The target is Boletus edulis lectin: TYSITLRVFQRNPGRGFFSIVEKTVFHYANGGTWSEAKGTHTLTMGGSGTSGVLRFMSDKGELITVAVGVHNYKRWCDVVTGLKPEETALVINPQYYNNGPRAYTREKQLAEYNVTSVVGTRFEVKYTVVEGNNLEANVIFS

The starting antibody Fv, numbered sequentially along each chain, is: VH: QITLKESGPTLVKPTQTLTLTCTVSGFSLTEYEVNWIRQPPGKALEWLGVIDWFDDKGYNAAFMSRLTITKDNSKNQVVLTMNNMDPVDTATYYCARENNLHFGDKIDYWGQGTLVTVSS VL: DIQMTQSPSSLSASVGDRVTITCKASQDVRNNLAWYQQKPGKAPKLLIYDATSRYTGVPDRFSGSGYGTDFTFTISSLQPEDIATYFCQQLDFHPLTFGQGTKLEIK

The structures and binding effects described here, however plausible, are predictions rather than measurements.

The first mutant changes VH glutamate 33 to phenylalanine and VH isoleucine 51 to threonine, and shows a large loss in predicted affinity against its parent, the starting design. In the parent, Glu33 in CDR-H1 hydrogen-bonds to target Tyr73 and rests against it, while Ile51 in CDR-H2 only grazes it. The mutant has no reliably modelled pose. Phenylalanine cannot make the glutamate's hydrogen bond, a plausible cost, although either substitution could be responsible.

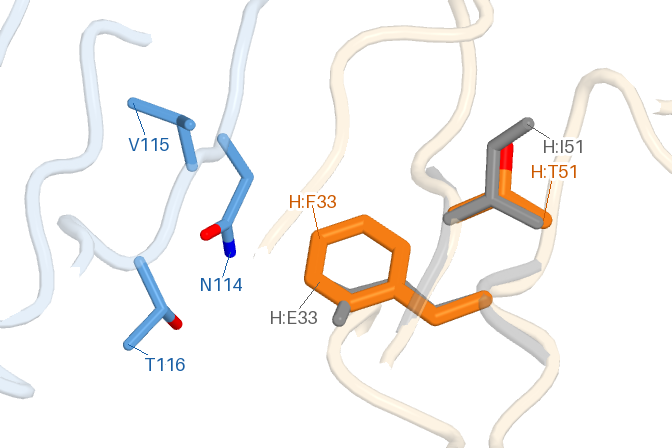
VH glutamate 33 to phenylalanine and isoleucine 51 to threonine, with the parent overlaid on the new pose: old side chains gray, new ones orange, and target Asn114, Val115 and Thr116 blue. These views use one predicted model apiece and draw its polar contacts as dashes; the discussion ignores those that don't recur across predictions.

VH valine 50 to tryptophan is a large loss for predicted binding. This CDR-H2 valine sits against target Tyr73, and with tryptophan the antibody's placement becomes uncertain. The bulky indole probably does not fit a space that suits a small hydrophobic side chain.

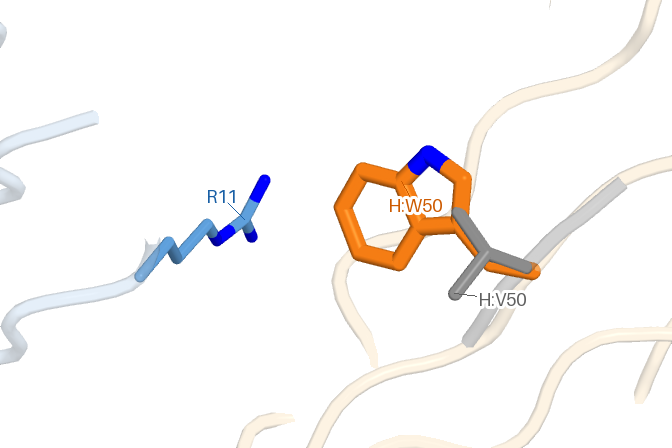
VH valine 50 to tryptophan, with target Arg11 and the parent overlaid on the new pose.

Changing VH glutamate 31 to tyrosine and VL aspartate 92 to tyrosine sharply reduces predicted binding. Glu31 in CDR-H1 only brushes target Asn30, whereas Asp92 in CDR-L3 hydrogen-bonds to the backbone of target Asn133 through both backbone and side chain. No dependable pose emerges. A large ring may disrupt that close polar fit, though its effect is not isolated.

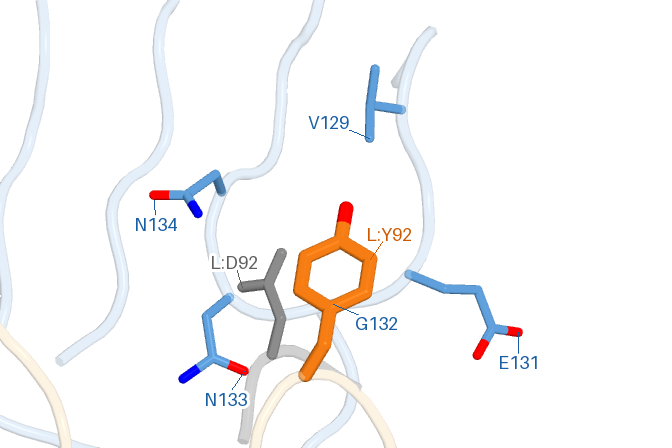
VL aspartate 92 to tyrosine, with target Glu131, Gly132, Asn133 and Asn134.

Set against the parent, the mutant with VH asparagine 100 to aspartate and VL histidine 94 to isoleucine is predicted to bind far less well. Asn100 in CDR-H3 lightly touches target Thr1 and Gly46, and His94 in CDR-L3 leans on target Tyr73. The new contacts are uncertain, so the cause could be the added charge, the missing imidazole ring or both.

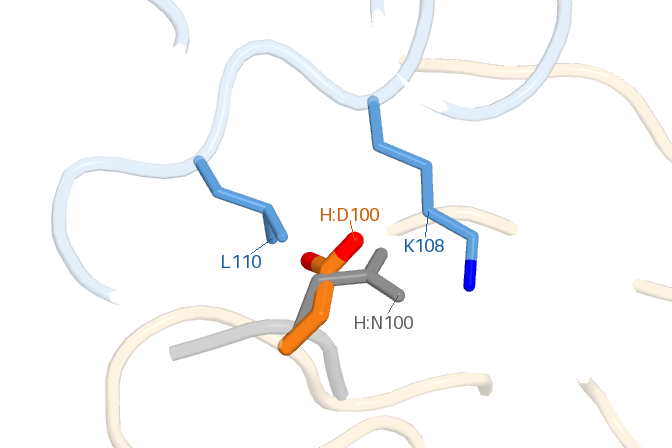
VH asparagine 100 to aspartate, with target Lys108 and Leu110 and the parent overlaid on the new pose.

For VH tryptophan 53 to phenylalanine, the computed verdict is strongly destabilizing for binding. The CDR-H2 tryptophan covers target Ala29, Gly46 and Gly47, small loop residues that let a flat ring approach the backbone. Phenylalanine yields no trustworthy pose, which suggests that simply keeping an aromatic ring is not enough in this parent.

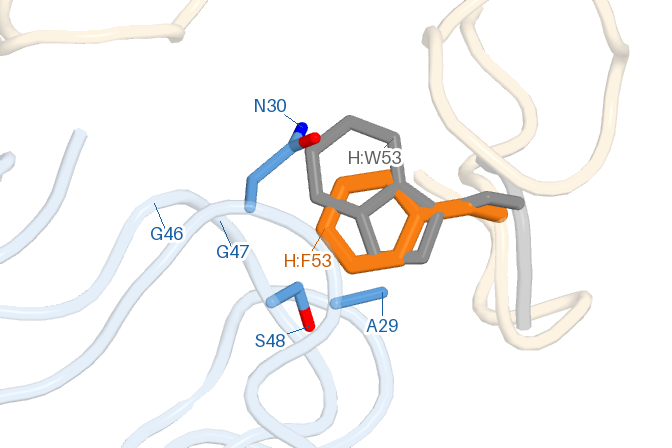
VH tryptophan 53 to phenylalanine, with target Ala29, Asn30, Gly46 and Gly47.

The mutant combining VH isoleucine 51 to glycine and VH lysine 57 to valine shows a large drop in predicted affinity. Ile51 hardly meets the target, while Lys57, also in CDR-H2, hydrogen-bonds to target Asn72 through its backbone. Flexible glycine or branched valine might alter the loop's shape, but there is no reliable pose to confirm this.

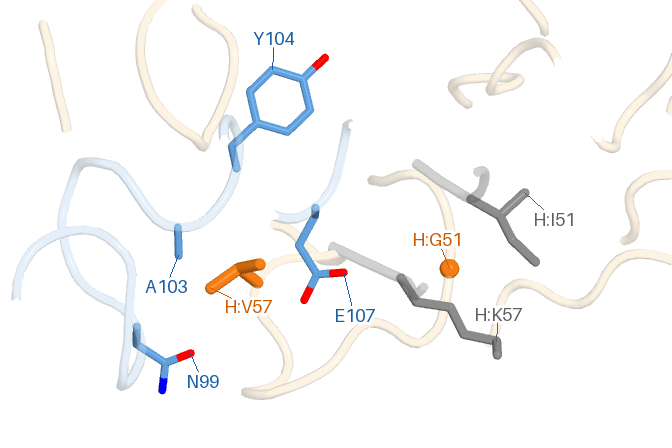
VH isoleucine 51 to glycine and lysine 57 to valine, with target Asn99, Tyr104 and Glu107 and the parent overlaid on the new pose.

VH phenylalanine 54 to tyrosine with VL phenylalanine 93 to asparagine is a heavy loss for modelled binding. Phe54 in CDR-H2 lies against target His27, Tyr28 and Gly49, and Phe93 in CDR-L3 against target Glu131 and Gly132. The mutant cannot be placed with confidence. The added hydroxyl may be hard to accommodate, or the small amide may cover too little of the target loop.

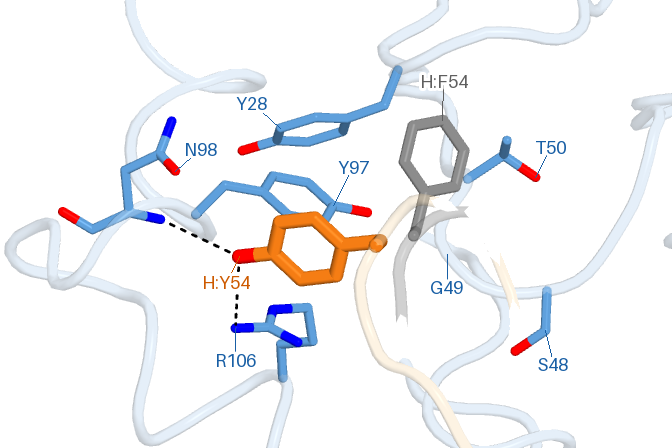
VH phenylalanine 54 to tyrosine, with target Tyr28, Ser48, Gly49 and Tyr97.

In this binder, VH aspartate 105 to asparagine with VL histidine 94 to methionine greatly reduces predicted binding. Asp105 in CDR-H3 hydrogen-bonds to target Asn133 and the backbone of target Thr1, where a negative charge could suit the chain's amino terminus. The mutant, whose pose is uncertain, gives up both that charge and the histidine ring beside target Tyr73, and either may matter.

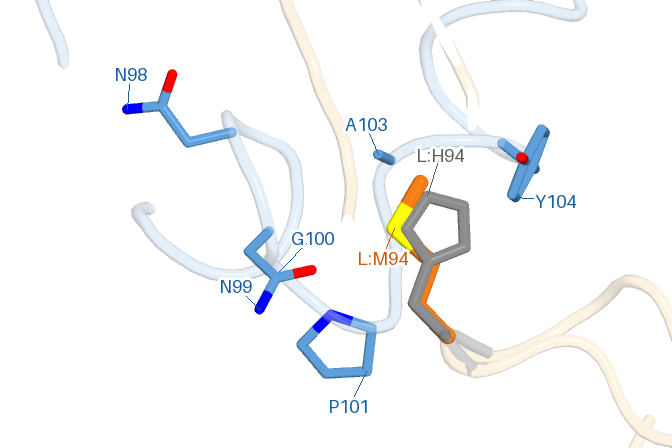
VL histidine 94 to methionine, with target Asn99, Pro101 and Tyr104 and the parent overlaid on the new pose.

Compared with the parent, the mutant carrying VH aspartate 52 to asparagine and VL phenylalanine 93 to tyrosine is far superior in predicted binding. Asp52 in CDR-H2 merely rests against target Tyr73. Asn52 keeps that contact and adds hydrogen bonds to the tyrosine and to the backbone of target Ser48, plausibly because an amide can donate hydrogen bonds and a carboxylate cannot. VL Tyr93 covers target Glu131 and Gly132 as phenylalanine did. The contacts point to Asn52, but the substitutions are not separated, and both pass into the new parent.

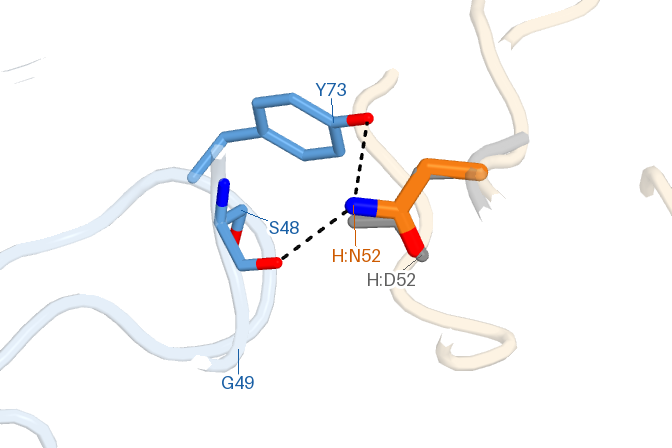
VH aspartate 52 to asparagine, with target Ser48, Gly49 and Tyr73.

VH histidine 102 to proline with VL arginine 30 to histidine is computed to stabilize binding. In CDR-L1, His30 retains the arginine's contact with target Asn134 and adds a hydrogen bond to it. Neither residue at VH 102 touches the target steadily, so any benefit from proline is probably indirect, perhaps a stiffer CDR-H3. Elsewhere, VH Phe54 loses contact with target Tyr28. This mutant becomes the parent.

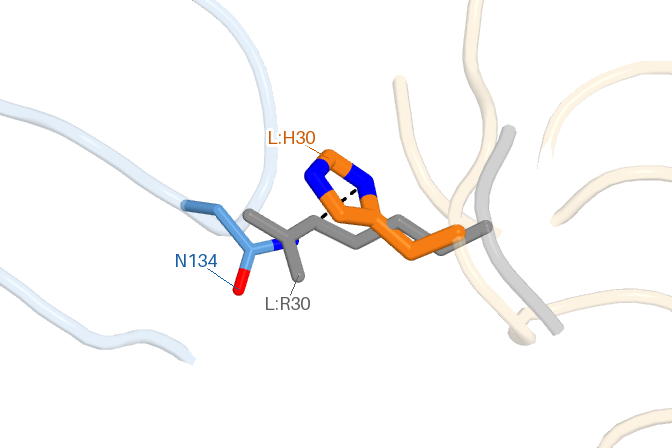
VL arginine 30 to histidine, with target Asn134.

The mutant with VH glutamate 33 to aspartate and VH asparagine 52 to aspartate shows a large loss in predicted affinity. The shorter Asp33 scarcely reaches target Tyr73, and Asp52 still touches that ring but loses the hydrogen bonds to it and to target Ser48. VH Trp53 also shifts from target Asn30, Gly46 and Gly47 toward Ala29 and Thr50. The polar network around Tyr73 appears to need both reach and a suitable donor.

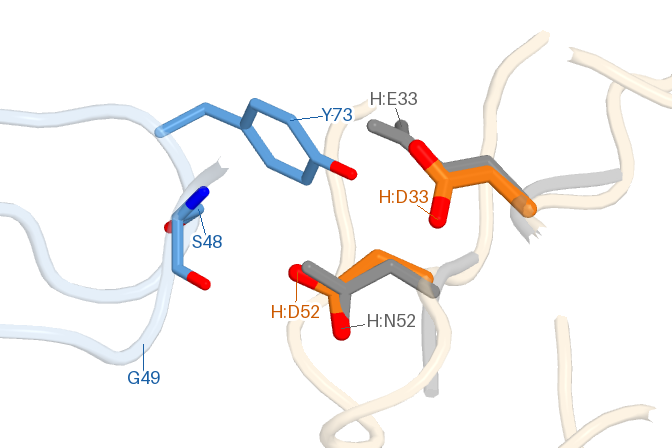
VH glutamate 33 to aspartate and asparagine 52 to aspartate, with target Ser48, Gly49 and Tyr73.

VH asparagine 100 to tyrosine with VL tyrosine 93 to serine is a major loss for predicted binding. Asn100 only skims target Thr1 and Gly46, while Tyr93 lies along target Glu131 and Gly132. With no dependable pose, crowding by the new CDR-H3 ring and loss of the CDR-L3 ring both remain possible causes.

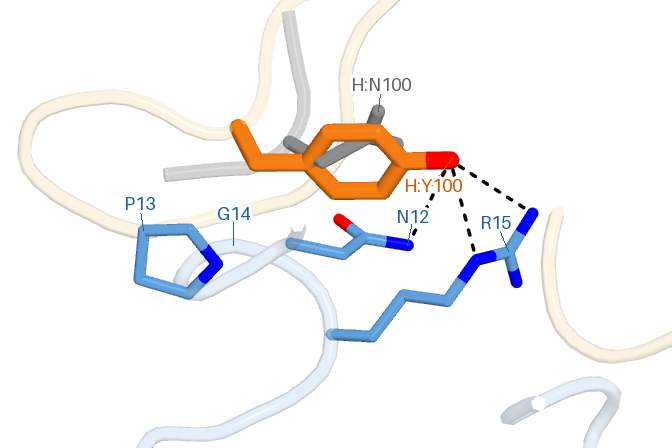
VH asparagine 100 to tyrosine, with target Asn12, Pro13 and Arg15 and the parent overlaid on the new pose.

Changing VH aspartate 56 to glutamine and VH aspartate 105 to serine severely reduces modelled binding. Asp56 in CDR-H2 hydrogen-bonds to target Ser48 and the backbones of target Gly49 and Asn72, while Asp105 bridges target Thr1 and Asn133. The new contacts cannot be assigned reliably. Each carboxylate links separate stretches of the lectin, a role that longer glutamine or shorter serine may be unable to fill.

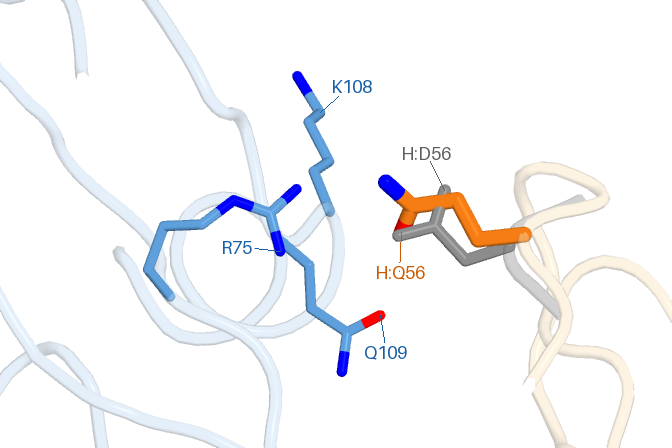
VH aspartate 56 to glutamine, with target Arg75, Lys108 and Gln109 and the parent overlaid on the new pose.

Set against the parent, VH glycine 58 to aspartate is slightly superior in predicted binding. This CDR-H2 glycine hardly touches target Tyr73, whereas aspartate settles against it, as VH Asp56 now does too. However, VH Phe54 loses contact with target Ser48, and VL His30 loses its hydrogen bond to target Asn134. That trade may explain why the gain is small. The substitution is carried forward.

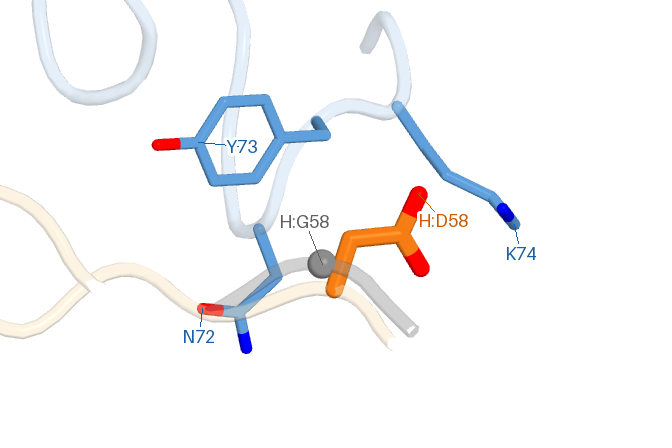
VH glycine 58 to aspartate, with target Asn72, Tyr73 and Lys74.

For VH asparagine 52 to lysine with VL tyrosine 93 to serine, the predicted effect on binding is strongly destabilizing. The antibody adopts a different pose. Lys52 hydrogen-bonds to target Asn72 in place of the asparagine's contacts with Ser48 and Tyr73, and Ser93 leaves target Glu131 and Gly132 to graze Tyr73 and Lys74. Lysine may be too long for the site, though both mutants containing VL Ser93 fare badly, so the missing ring is also suspect.

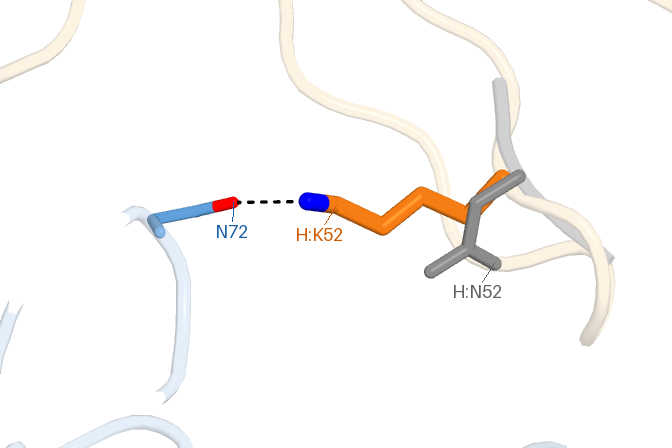
VH asparagine 52 to lysine, with target Asn72 and the parent overlaid on the new pose.

The mutant with VH phenylalanine 54 to serine and VH lysine 57 to methionine shows essentially no change in predicted affinity. Ser54 exchanges the ring's contacts with target His27, Tyr28 and Gly49 for a hydrogen bond to the backbone of target Ser48. Met57 keeps the backbone hydrogen bond to target Asn72. Meanwhile, VH Phe103 gains contact with target Thr1, Gly31 and Thr44, and VH Asn52 no longer rests on target Tyr73. Gains and losses seem to cancel, and the parent is retained.

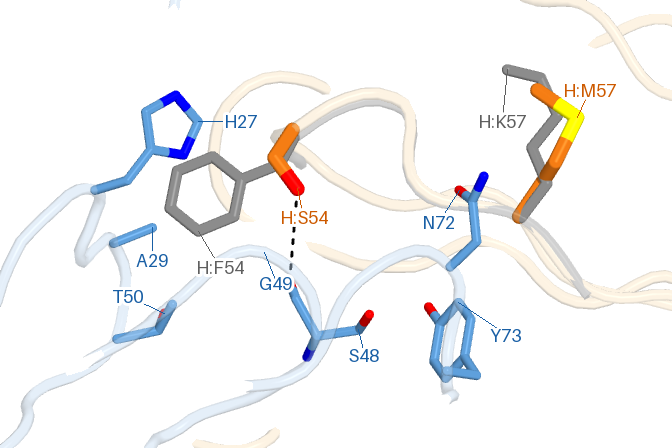
VH phenylalanine 54 to serine and lysine 57 to methionine, with target His27, Ser48, Gly49 and Asn72.

VH tryptophan 53 to asparagine is predicted to be roughly binding-neutral. The indole's spread over target Ala29, Asn30, Gly46 and Gly47 gives way to a hydrogen bond to the backbone of target Tyr28. New contacts from VH Phe54 to target Ser48 and Thr50, and from VH Phe103 to target Thr1, may help compensate. The earlier phenylalanine at VH 53 could not offer that hydrogen bond, but it was also tested in a different parent. Asn53 is not carried forward.

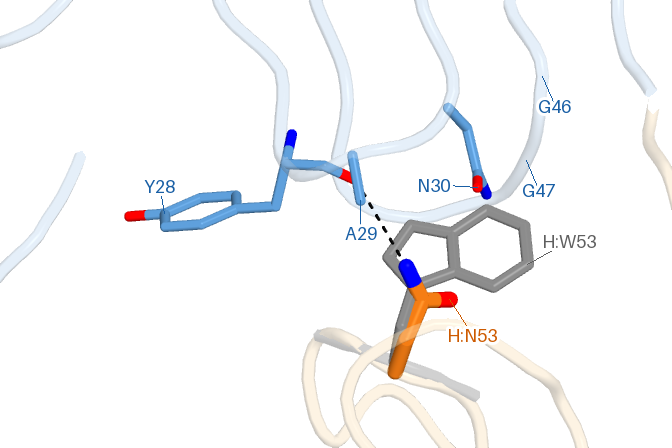
VH tryptophan 53 to asparagine, with target Tyr28, Ala29, Asn30, Gly46 and Gly47.

The best design overall carries VH Asn52, Asp58 and Pro102 with VL His30 and Tyr93. It has a confidently modelled interface and is predicted to bind far better than the starting antibody.

Its sequence is: VH: QITLKESGPTLVKPTQTLTLTCTVSGFSLTEYEVNWIRQPPGKALEWLGVINWFDDKDYNAAFMSRLTITKDNSKNQVVLTMNNMDPVDTATYYCARENNLPFGDKIDYWGQGTLVTVSS VL: DIQMTQSPSSLSASVGDRVTITCKASQDVHNNLAWYQQKPGKAPKLLIYDATSRYTGVPDRFSGSGYGTDFTFTISSLQPEDIATYFCQQLDYHPLTFGQGTKLEIK

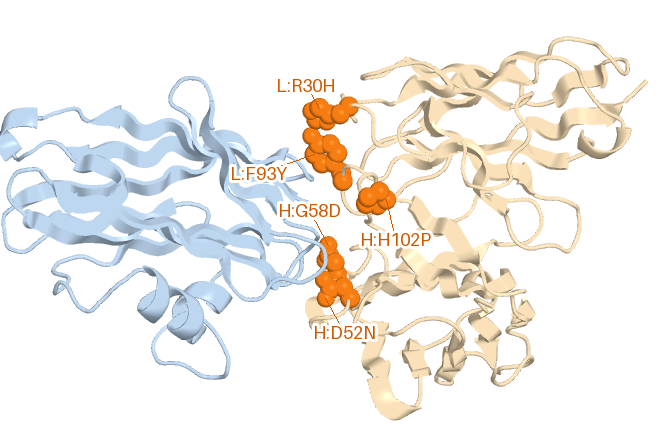
The whole final complex, with the target pale blue, the binder pale orange and the side chains that differ from the start as orange spheres.

The predictions favor a binder that surrounds target Tyr73 and hydrogen-bonds to the nearby Ser48, Gly49 and Asn72. Around the tyrosine, they prefer the reach of glutamate at VH 33, a compact hydrophobic residue at VH 50, a neutral amide at VH 52 and histidine at VL 94, with a small benefit from aspartate at VH 58. VH Asp56 ties target Ser48 and Gly49 to Asn72, which VH 57 also holds through its backbone.

Along target residues 131 to 134, the favored arrangement is an aromatic ring at VL 93, backbone hydrogen bonds from VL Leu91 and Asp92 to target Asn133, and VL His30 against target Asn134. The carboxylate of VH Asp105 links this patch to the target's amino terminus. VH 53 and 54 allow more choice, since either ring can give way at little predicted cost to a small polar side chain that reaches the target backbone.

The predictions argue against bulk at VH 50, and against assuming that a similar residue is a safe one, as phenylalanine at VH 53 shows. With less certainty, because these substitutions come in pairs, they also disfavor a charge at VH 52, a small polar residue at VL 93, and replacing VL His94 or the acidic residues at VH 33, VH 56, VH 105 and VL 92.